The target was the endoribonuclease YbeY: MTVPVSDETLLVVEVQVACRPAGLPSASEAEAWVRRAISASGTVFSGVREVAVRVVDSEEMRALNRDYREQDQVTNVLSFPAEPVSGLPGEAPQVLGDIVVCAERVAEEATRQGKSLADHWAHLLVHGTLHLLGYDHQVDAEAAEMEDLEARILAKYGVSDPYEVSPDSC

The starting binder was a nanobody, numbered sequentially along its chain: QVQLVESGGGLVQPGGSLRLSCVDSRSSLSTSVINWYRQAPGKERELVAALSTRGITWYADSVKGRFTISRDNAKNTVYLQMRDLKPEDTAVYYCNLRYGFFGRLSPWGQGTQVTVSS

Computed backbone of the complex, before any changes:
Amino acid sequence: MTVPVSDETLLVVEVQVACRPAGLPSASEAEAWVRRAISASGTVFSGVREVAVRVVDSEEMRALNRDYREQDQVTNVLSFPAEPVSGLPGEAPQVLGDIVVCAERVAEEATRQGKSLADHWAHLLVHGTLHLLGYDHQVDAEAAEMEDLEARILAKYGVSDPYEVSPDSC
Amino acid sequence: QVQLVESGGGLVQPGGSLRLSCVDSRSSLSTSVINWYRQAPGKERELVAALSTRGITWYADSVKGRFTISRDNAKNTVYLQMRDLKPEDTAVYYCNLRYGFFGRLSPWGQGTQVTVSS
Repeated sequence: MTVPVSDETLLVVEVQVACRPAGLPSASEAEAWVRRAISASGTVFSGVREVAVRVVDSEEMRALNRDYREQDQVTNVLSFPAEPVSGLPGEAPQVLGDIVVCAERVAEEATRQGKSLADHWAHLLVHGTLHLLGYDHQVDAEAAEMEDLEARILAKYGVSDPYEVSPDSC
Repeated sequence: QVQLVESGGGLVQPGGSLRLSCVDSRSSLSTSVINWYRQAPGKERELVAALSTRGITWYADSVKGRFTISRDNAKNTVYLQMRDLKPEDTAVYYCNLRYGFFGRLSPWGQGTQVTVSS
């Protein structure tokens, strides 16, 4: 029987800040959102799992998006699941992967969308984490499942549903 | 570019000890999960020891209590201390790490041969 990832010692989150914008969540806040997303997914791990979160500027994000996604443009978040290793015991320490967030793009989006910066960071960290776990939103059915889970995770901690569109004044 | 060089193998009698070394020319060991694998003739490569970035160790049942994995970040070196060696420990030993930001595996080196025989 495998042990669920409910023990804080079974998940390691490394936060690396590679830029200087103001208004970033603290490393502990970023770690907390990654932990919440993993816990809520119901994914069960037998041993230590490691995630890196890297906060980057637009120049680094554009380069990553171009080099690894063939898209020469800035995006808000990229997730890089670790390469699978055949035959690796479930109890051995493993890397889940990396989440890269563009701080400038997050701030721009929060302003444009009328969201608090903290709430937008929370959403993108949850979103990036679910991608590491294999969720996808490229197909409508998969998108609905992932978005519903994101909204439930965020709501549990007081963050409004990022996918809910308020009706315009009629 | 990660380049790992294994050393410290040799011929030893049953019950003997060896300490394997793996040297990394970069200063990234403290941010990597580090593994020791072995491959006996005609068998697939198997994981024998692992060390997480936070110092959590894991050992295969066949070596638990006899092998110890450690690292010295000042020397960019990983060690596998092997005690109470048995003939079934005979294999080529490789170190490997999941390095860099994207969890890539380091290239496999040539390994170091450990032979346990009377």

All structures and binding outcomes here were computed, with no measurements behind them.

With R98->Y in CDR3, the binder ended up with better predicted binding. Like arginine, tyrosine touched target V95 and hydrogen-bonded to the backbone of target E83, but it also reached target A82. Elsewhere, binder Y37 met target V85, and binder G103 made a backbone hydrogen bond with E83. The ring may have suited this largely nonpolar loop better than a charged side chain. This mutant became the current lead.

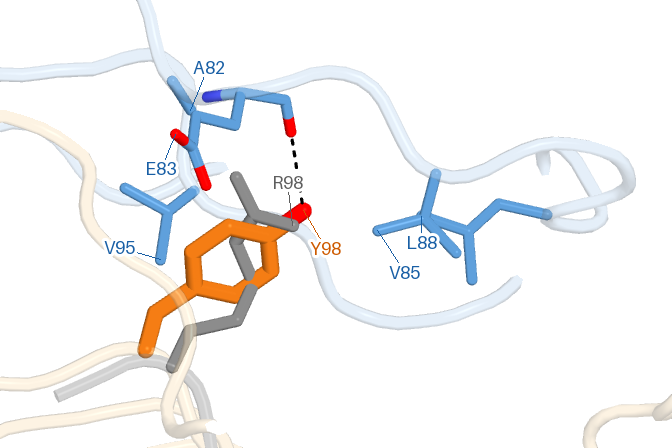
R98->Y near target A82, E83 and V95, with the old side chain gray, the new one orange and target residues blue. Each close-up shows one of several predicted models, with close polar atoms joined by dashes; the description keeps to bonds found in a majority of the models.

Next came G100->L in CDR3, which enhanced predicted binding. Glycine had only grazed target D98, whereas leucine lay against target E14, E50, A52 and V95, probably filling space that glycine left empty. Binder R54 also gained a salt bridge to target E14, though a few contacts elsewhere disappeared. The mutation was carried forward.

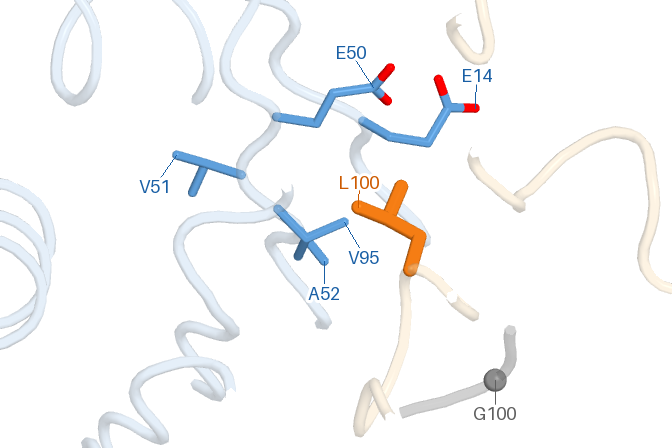
G100->L among target E14, E50, A52 and V95, with the old binder laid onto the new pose.

Together, V33->I, I34->A and Y98->Q made the binder superior to the current lead in predicted binding. In CDR1, isoleucine kept valine's contacts with target E50 and P93 and added Q94, while position 34 had no lasting contact before or after. Glutamine traded tyrosine's contacts for hydrogen bonds to the backbone of target P93 and V95. No single mutation could be credited, and all three entered the current lead.

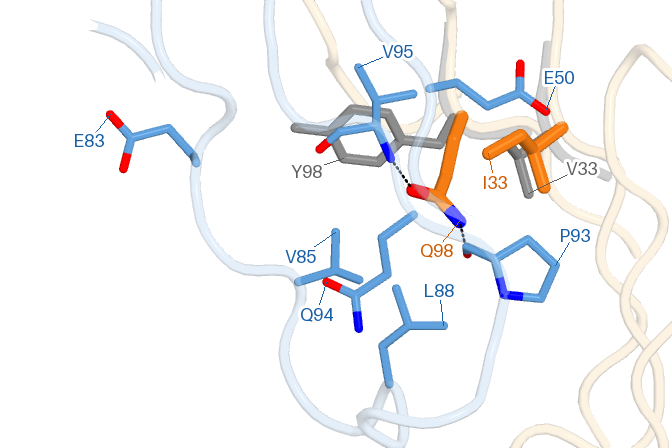
Y98->Q and V33->I beside target E50, P93, Q94 and V95.

Placed in the current lead, the reversal Q98->Y seemed inconsequential for predicted binding. Glutamine's hydrogen bonds gave way to ring contacts with target V85 and V95, apparently an equally useful way to hold this loop. That suggested the preceding gain owed more to the CDR1 mutations. Q98 stayed.

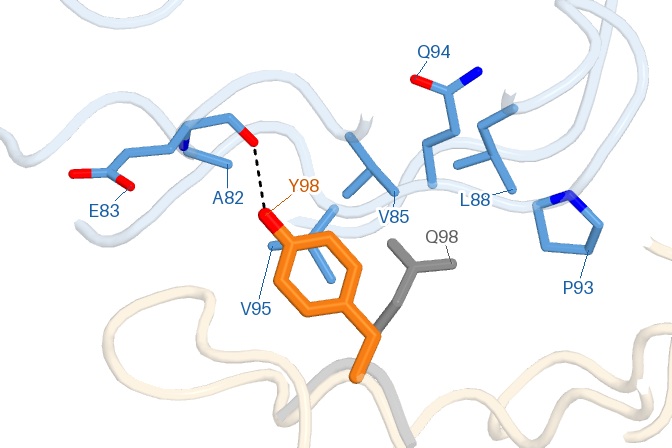
Q98->Y near target V85, P93 and V95.

As for L29->V in CDR1, the binder was predicted to bind about as well as before. Neither side chain made steady contact with the target, so shortening one hydrophobic residue probably left the interface alone. The mutation was not kept.

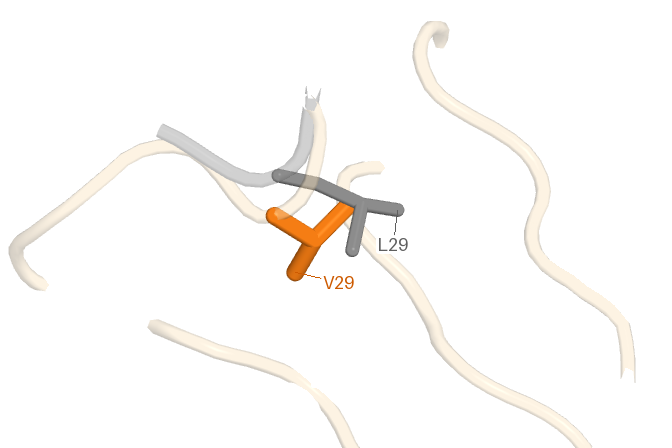
L29->V, with no target residue close enough to draw.

The next mutant carried Y99->W in CDR3, and modelled binding was unaffected. Both tyrosine and tryptophan merely brushed target V95, so the larger ring found no additional surface to cover. The current lead retained Y99.

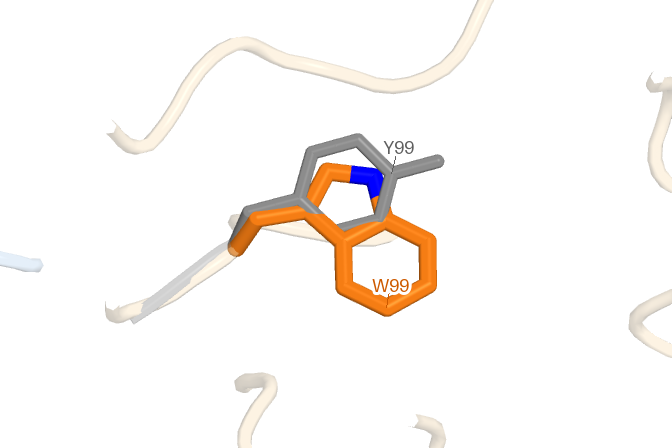
Y99->W, with no target residue near enough to show.

In terms of predicted binding, Q98->G made the binder inferior to the current lead. Glycine lost the hydrogen bonds to the backbone of target P93 and V95, leaving only a glancing contact with V95. Unlike tyrosine, it offered nothing in exchange, and it may also have made CDR3 floppier. Glutamine remained.

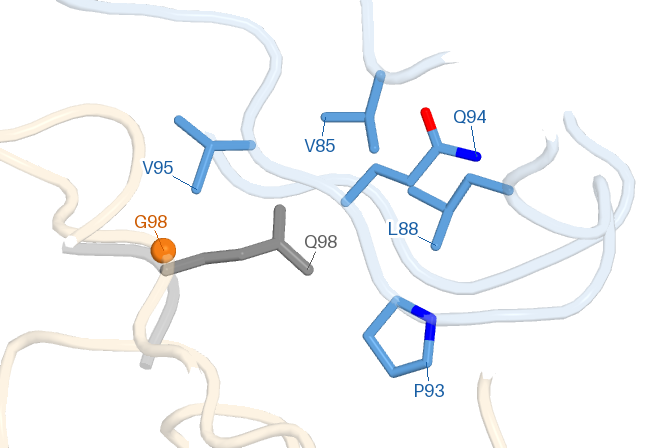
Q98->G next to target P93, Q94 and V95.

S52->R in CDR2 appeared strongly unfavorable to predicted binding. Serine had rested against target P93, but the arginine mutant could not be placed on the target with confidence, leaving no reliable contacts to explain the drop. One possibility was that the long side chain did not fit. It was discarded.

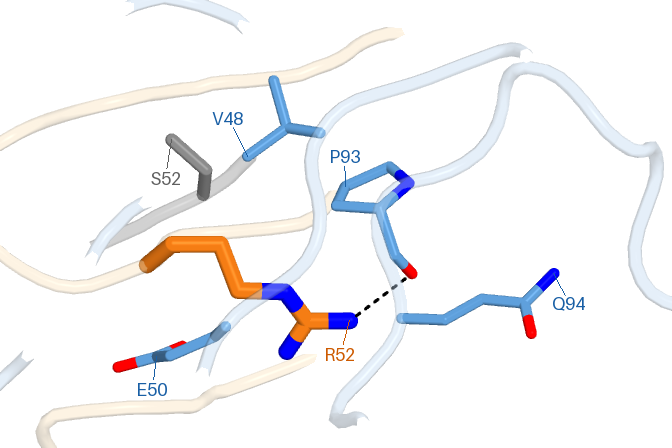
S52->R with target V48, E50, P93 and Q94.

With S52->E, the binder ended up with worse predicted binding. Glutamate kept the contact with target P93 and reached V48, but it brought a negative charge close to target E50. Repulsion plausibly contributed, though positively charged arginine had fared worse still, so size may have mattered for both. Serine stayed in place.

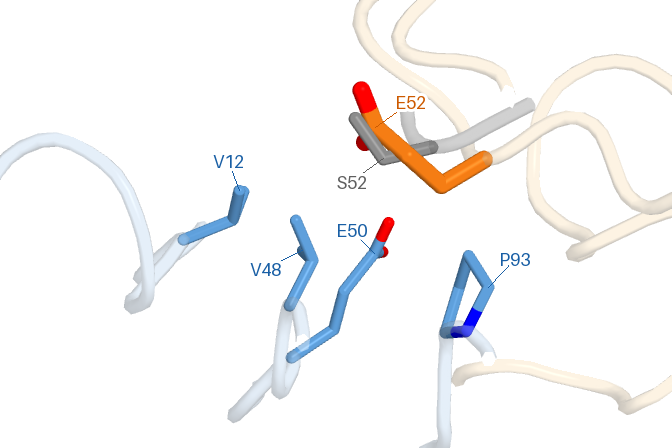
S52->E near target V48, E50 and P93.

I33->N, Q98->Y and L100->H were examined together, and predicted binding was greatly diminished. Asparagine hydrogen-bonded to target E50 and touched V95, but gave up P93 and Q94. Binder S52 also lost target P93. Tyrosine exchanged glutamine's bonds for contacts with target A82 and V95, histidine lost leucine's contact with target E14, and both hydrogen-bonded to target D98. Since Q98->Y alone had been neutral, the likelier cause was making positions 33 and 100 polar, although their effects could not be separated. None was kept.

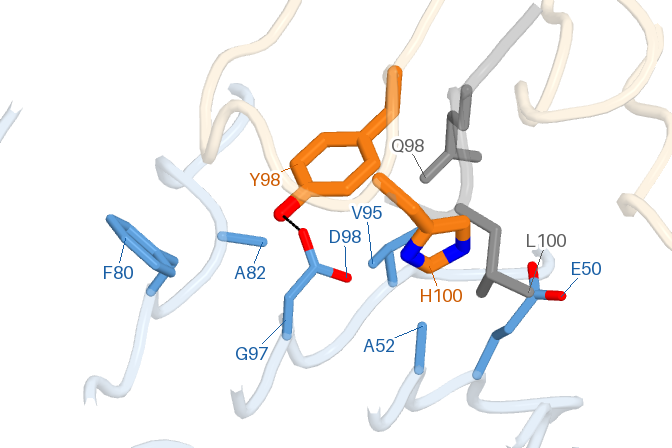
L100->H and Q98->Y among target E50, A52, A82, V95 and D98.

F101->K in CDR3 left the binder on par with the current lead in predicted binding. Phenylalanine had covered target E14, Q16, A52 and R54, while lysine only skimmed target D98. New contacts may have compensated: binder L100 reached target V51, and the backbones of binder G103 and L105 hydrogen-bonded to target E83. F101 was retained.

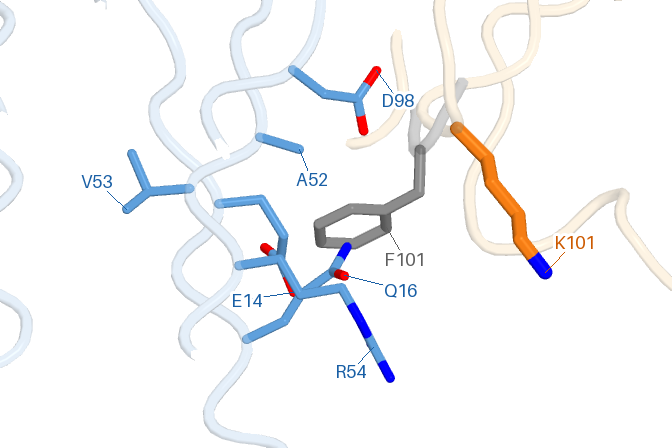
F101->K facing target E14, Q16, A52, R54 and D98.

The combination of A34->S, Q98->Y and F101->I seemed to make little difference to computed binding. Position 34 still had no steady contact, and tyrosine replaced glutamine's hydrogen bonds by leaning on target V85, L88, Q94 and V95. Isoleucine made much lighter contact than phenylalanine, but binder L100 again reached target V51, and binder G103 bonded to target E83. These exchanges may have balanced out, and the current lead was unchanged.

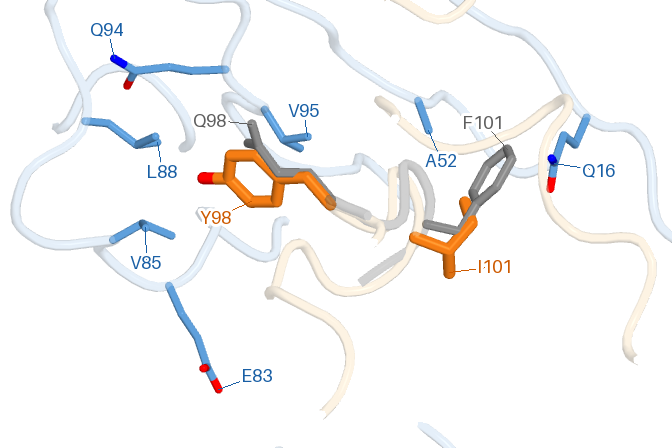
Q98->Y and F101->I with target Q16, A52, V85, L88, Q94 and V95.

As for A34->S alone, the binder was expected to bind about as well as before. Neither small side chain engaged the target, so the added hydroxyl apparently had nothing to contribute there. Alanine stayed.

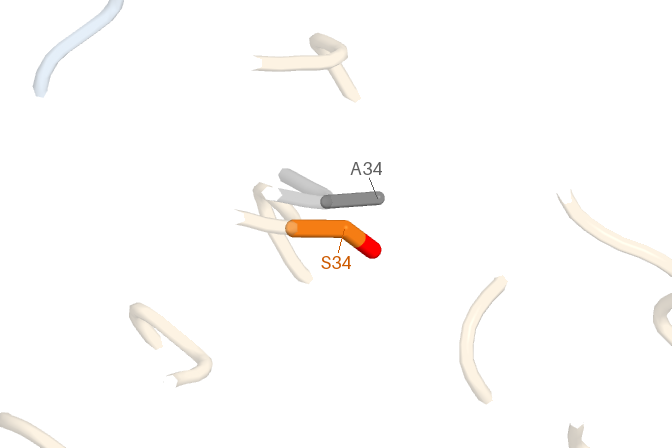
A34->S, with no target residue within drawing range.

Another mutant combined I33->G, L100->I and F102->Y, and modelled binding fell sharply. Glycine lost the contacts with target E50, P93 and Q94. Isoleucine, which branches nearer the backbone than leucine, kept only target A52. Tyrosine preserved phenylalanine's contacts with target L64, F80 and D98 and added Y68. Despite some new contacts elsewhere, binder Q98 also lost its hydrogen bonds to the target. Poorer packing at 33 and 100 was a plausible cause, but no mutation was tested alone, and all were dropped.

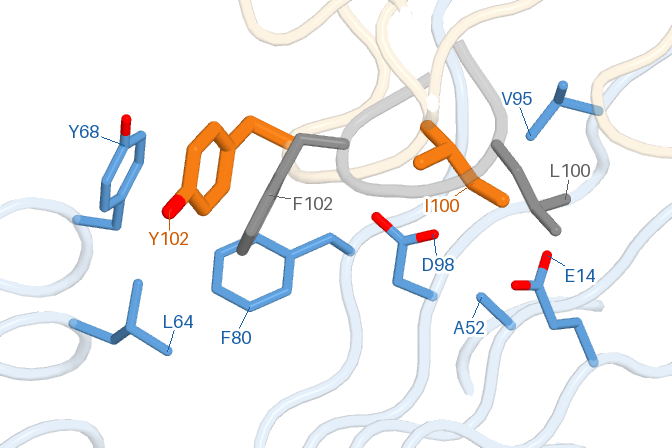
F102->Y and L100->I near target A52, L64, Y68, F80 and D98.

In predicted binding, I56->F in CDR2 put the binder level with the current lead. Phenylalanine kept isoleucine's contact with target V48 and extended to T9, but the extra reach apparently added little. It was not adopted.

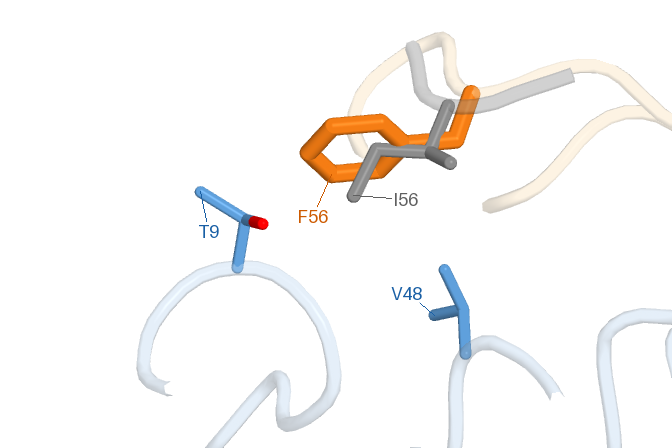
I56->F beside target T9 and V48.

The best design overall was the third mutant, predicted to bind far better than the start and modelled with a confident interface. It carried V33->I, I34->A, R98->Q and G100->L: QVQLVESGGGLVQPGGSLRLSCVDSRSSLSTSIANWYRQAPGKERELVAALSTRGITWYADSVKGRFTISRDNAKNTVYLQMRDLKPEDTAVYYCNLQYLFFGRLSPWGQGTQVTVSS

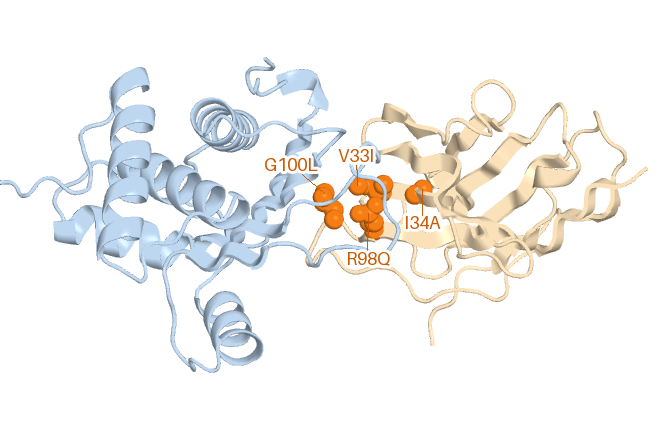
The final complex, with the target pale blue, the binder pale orange and side chains that differ from the start as orange spheres.

Against YbeY, the predictions favored a binder that held both the target loop around P93 and V95 and the strands bearing E14, E50 and A52. That meant aliphatic side chains at binder positions 33 and 100, ideally isoleucine and leucine among those tried, with the clearest evidence for L100. Position 98 did well with either glutamine for hydrogen bonds or tyrosine for packing, and position 52 did best as a small serine.

Binder T53, R54 and W58 also carried the interface, as did F102 against target L64 and F80, though none was tested alone. Binder positions 29, 34, 56, 99 and 101 tolerated the substitutions tried. The predictions argued against long, charged residues at 52, glycine at 98, and combinations that made 33 and 100 polar or stripped away their packing.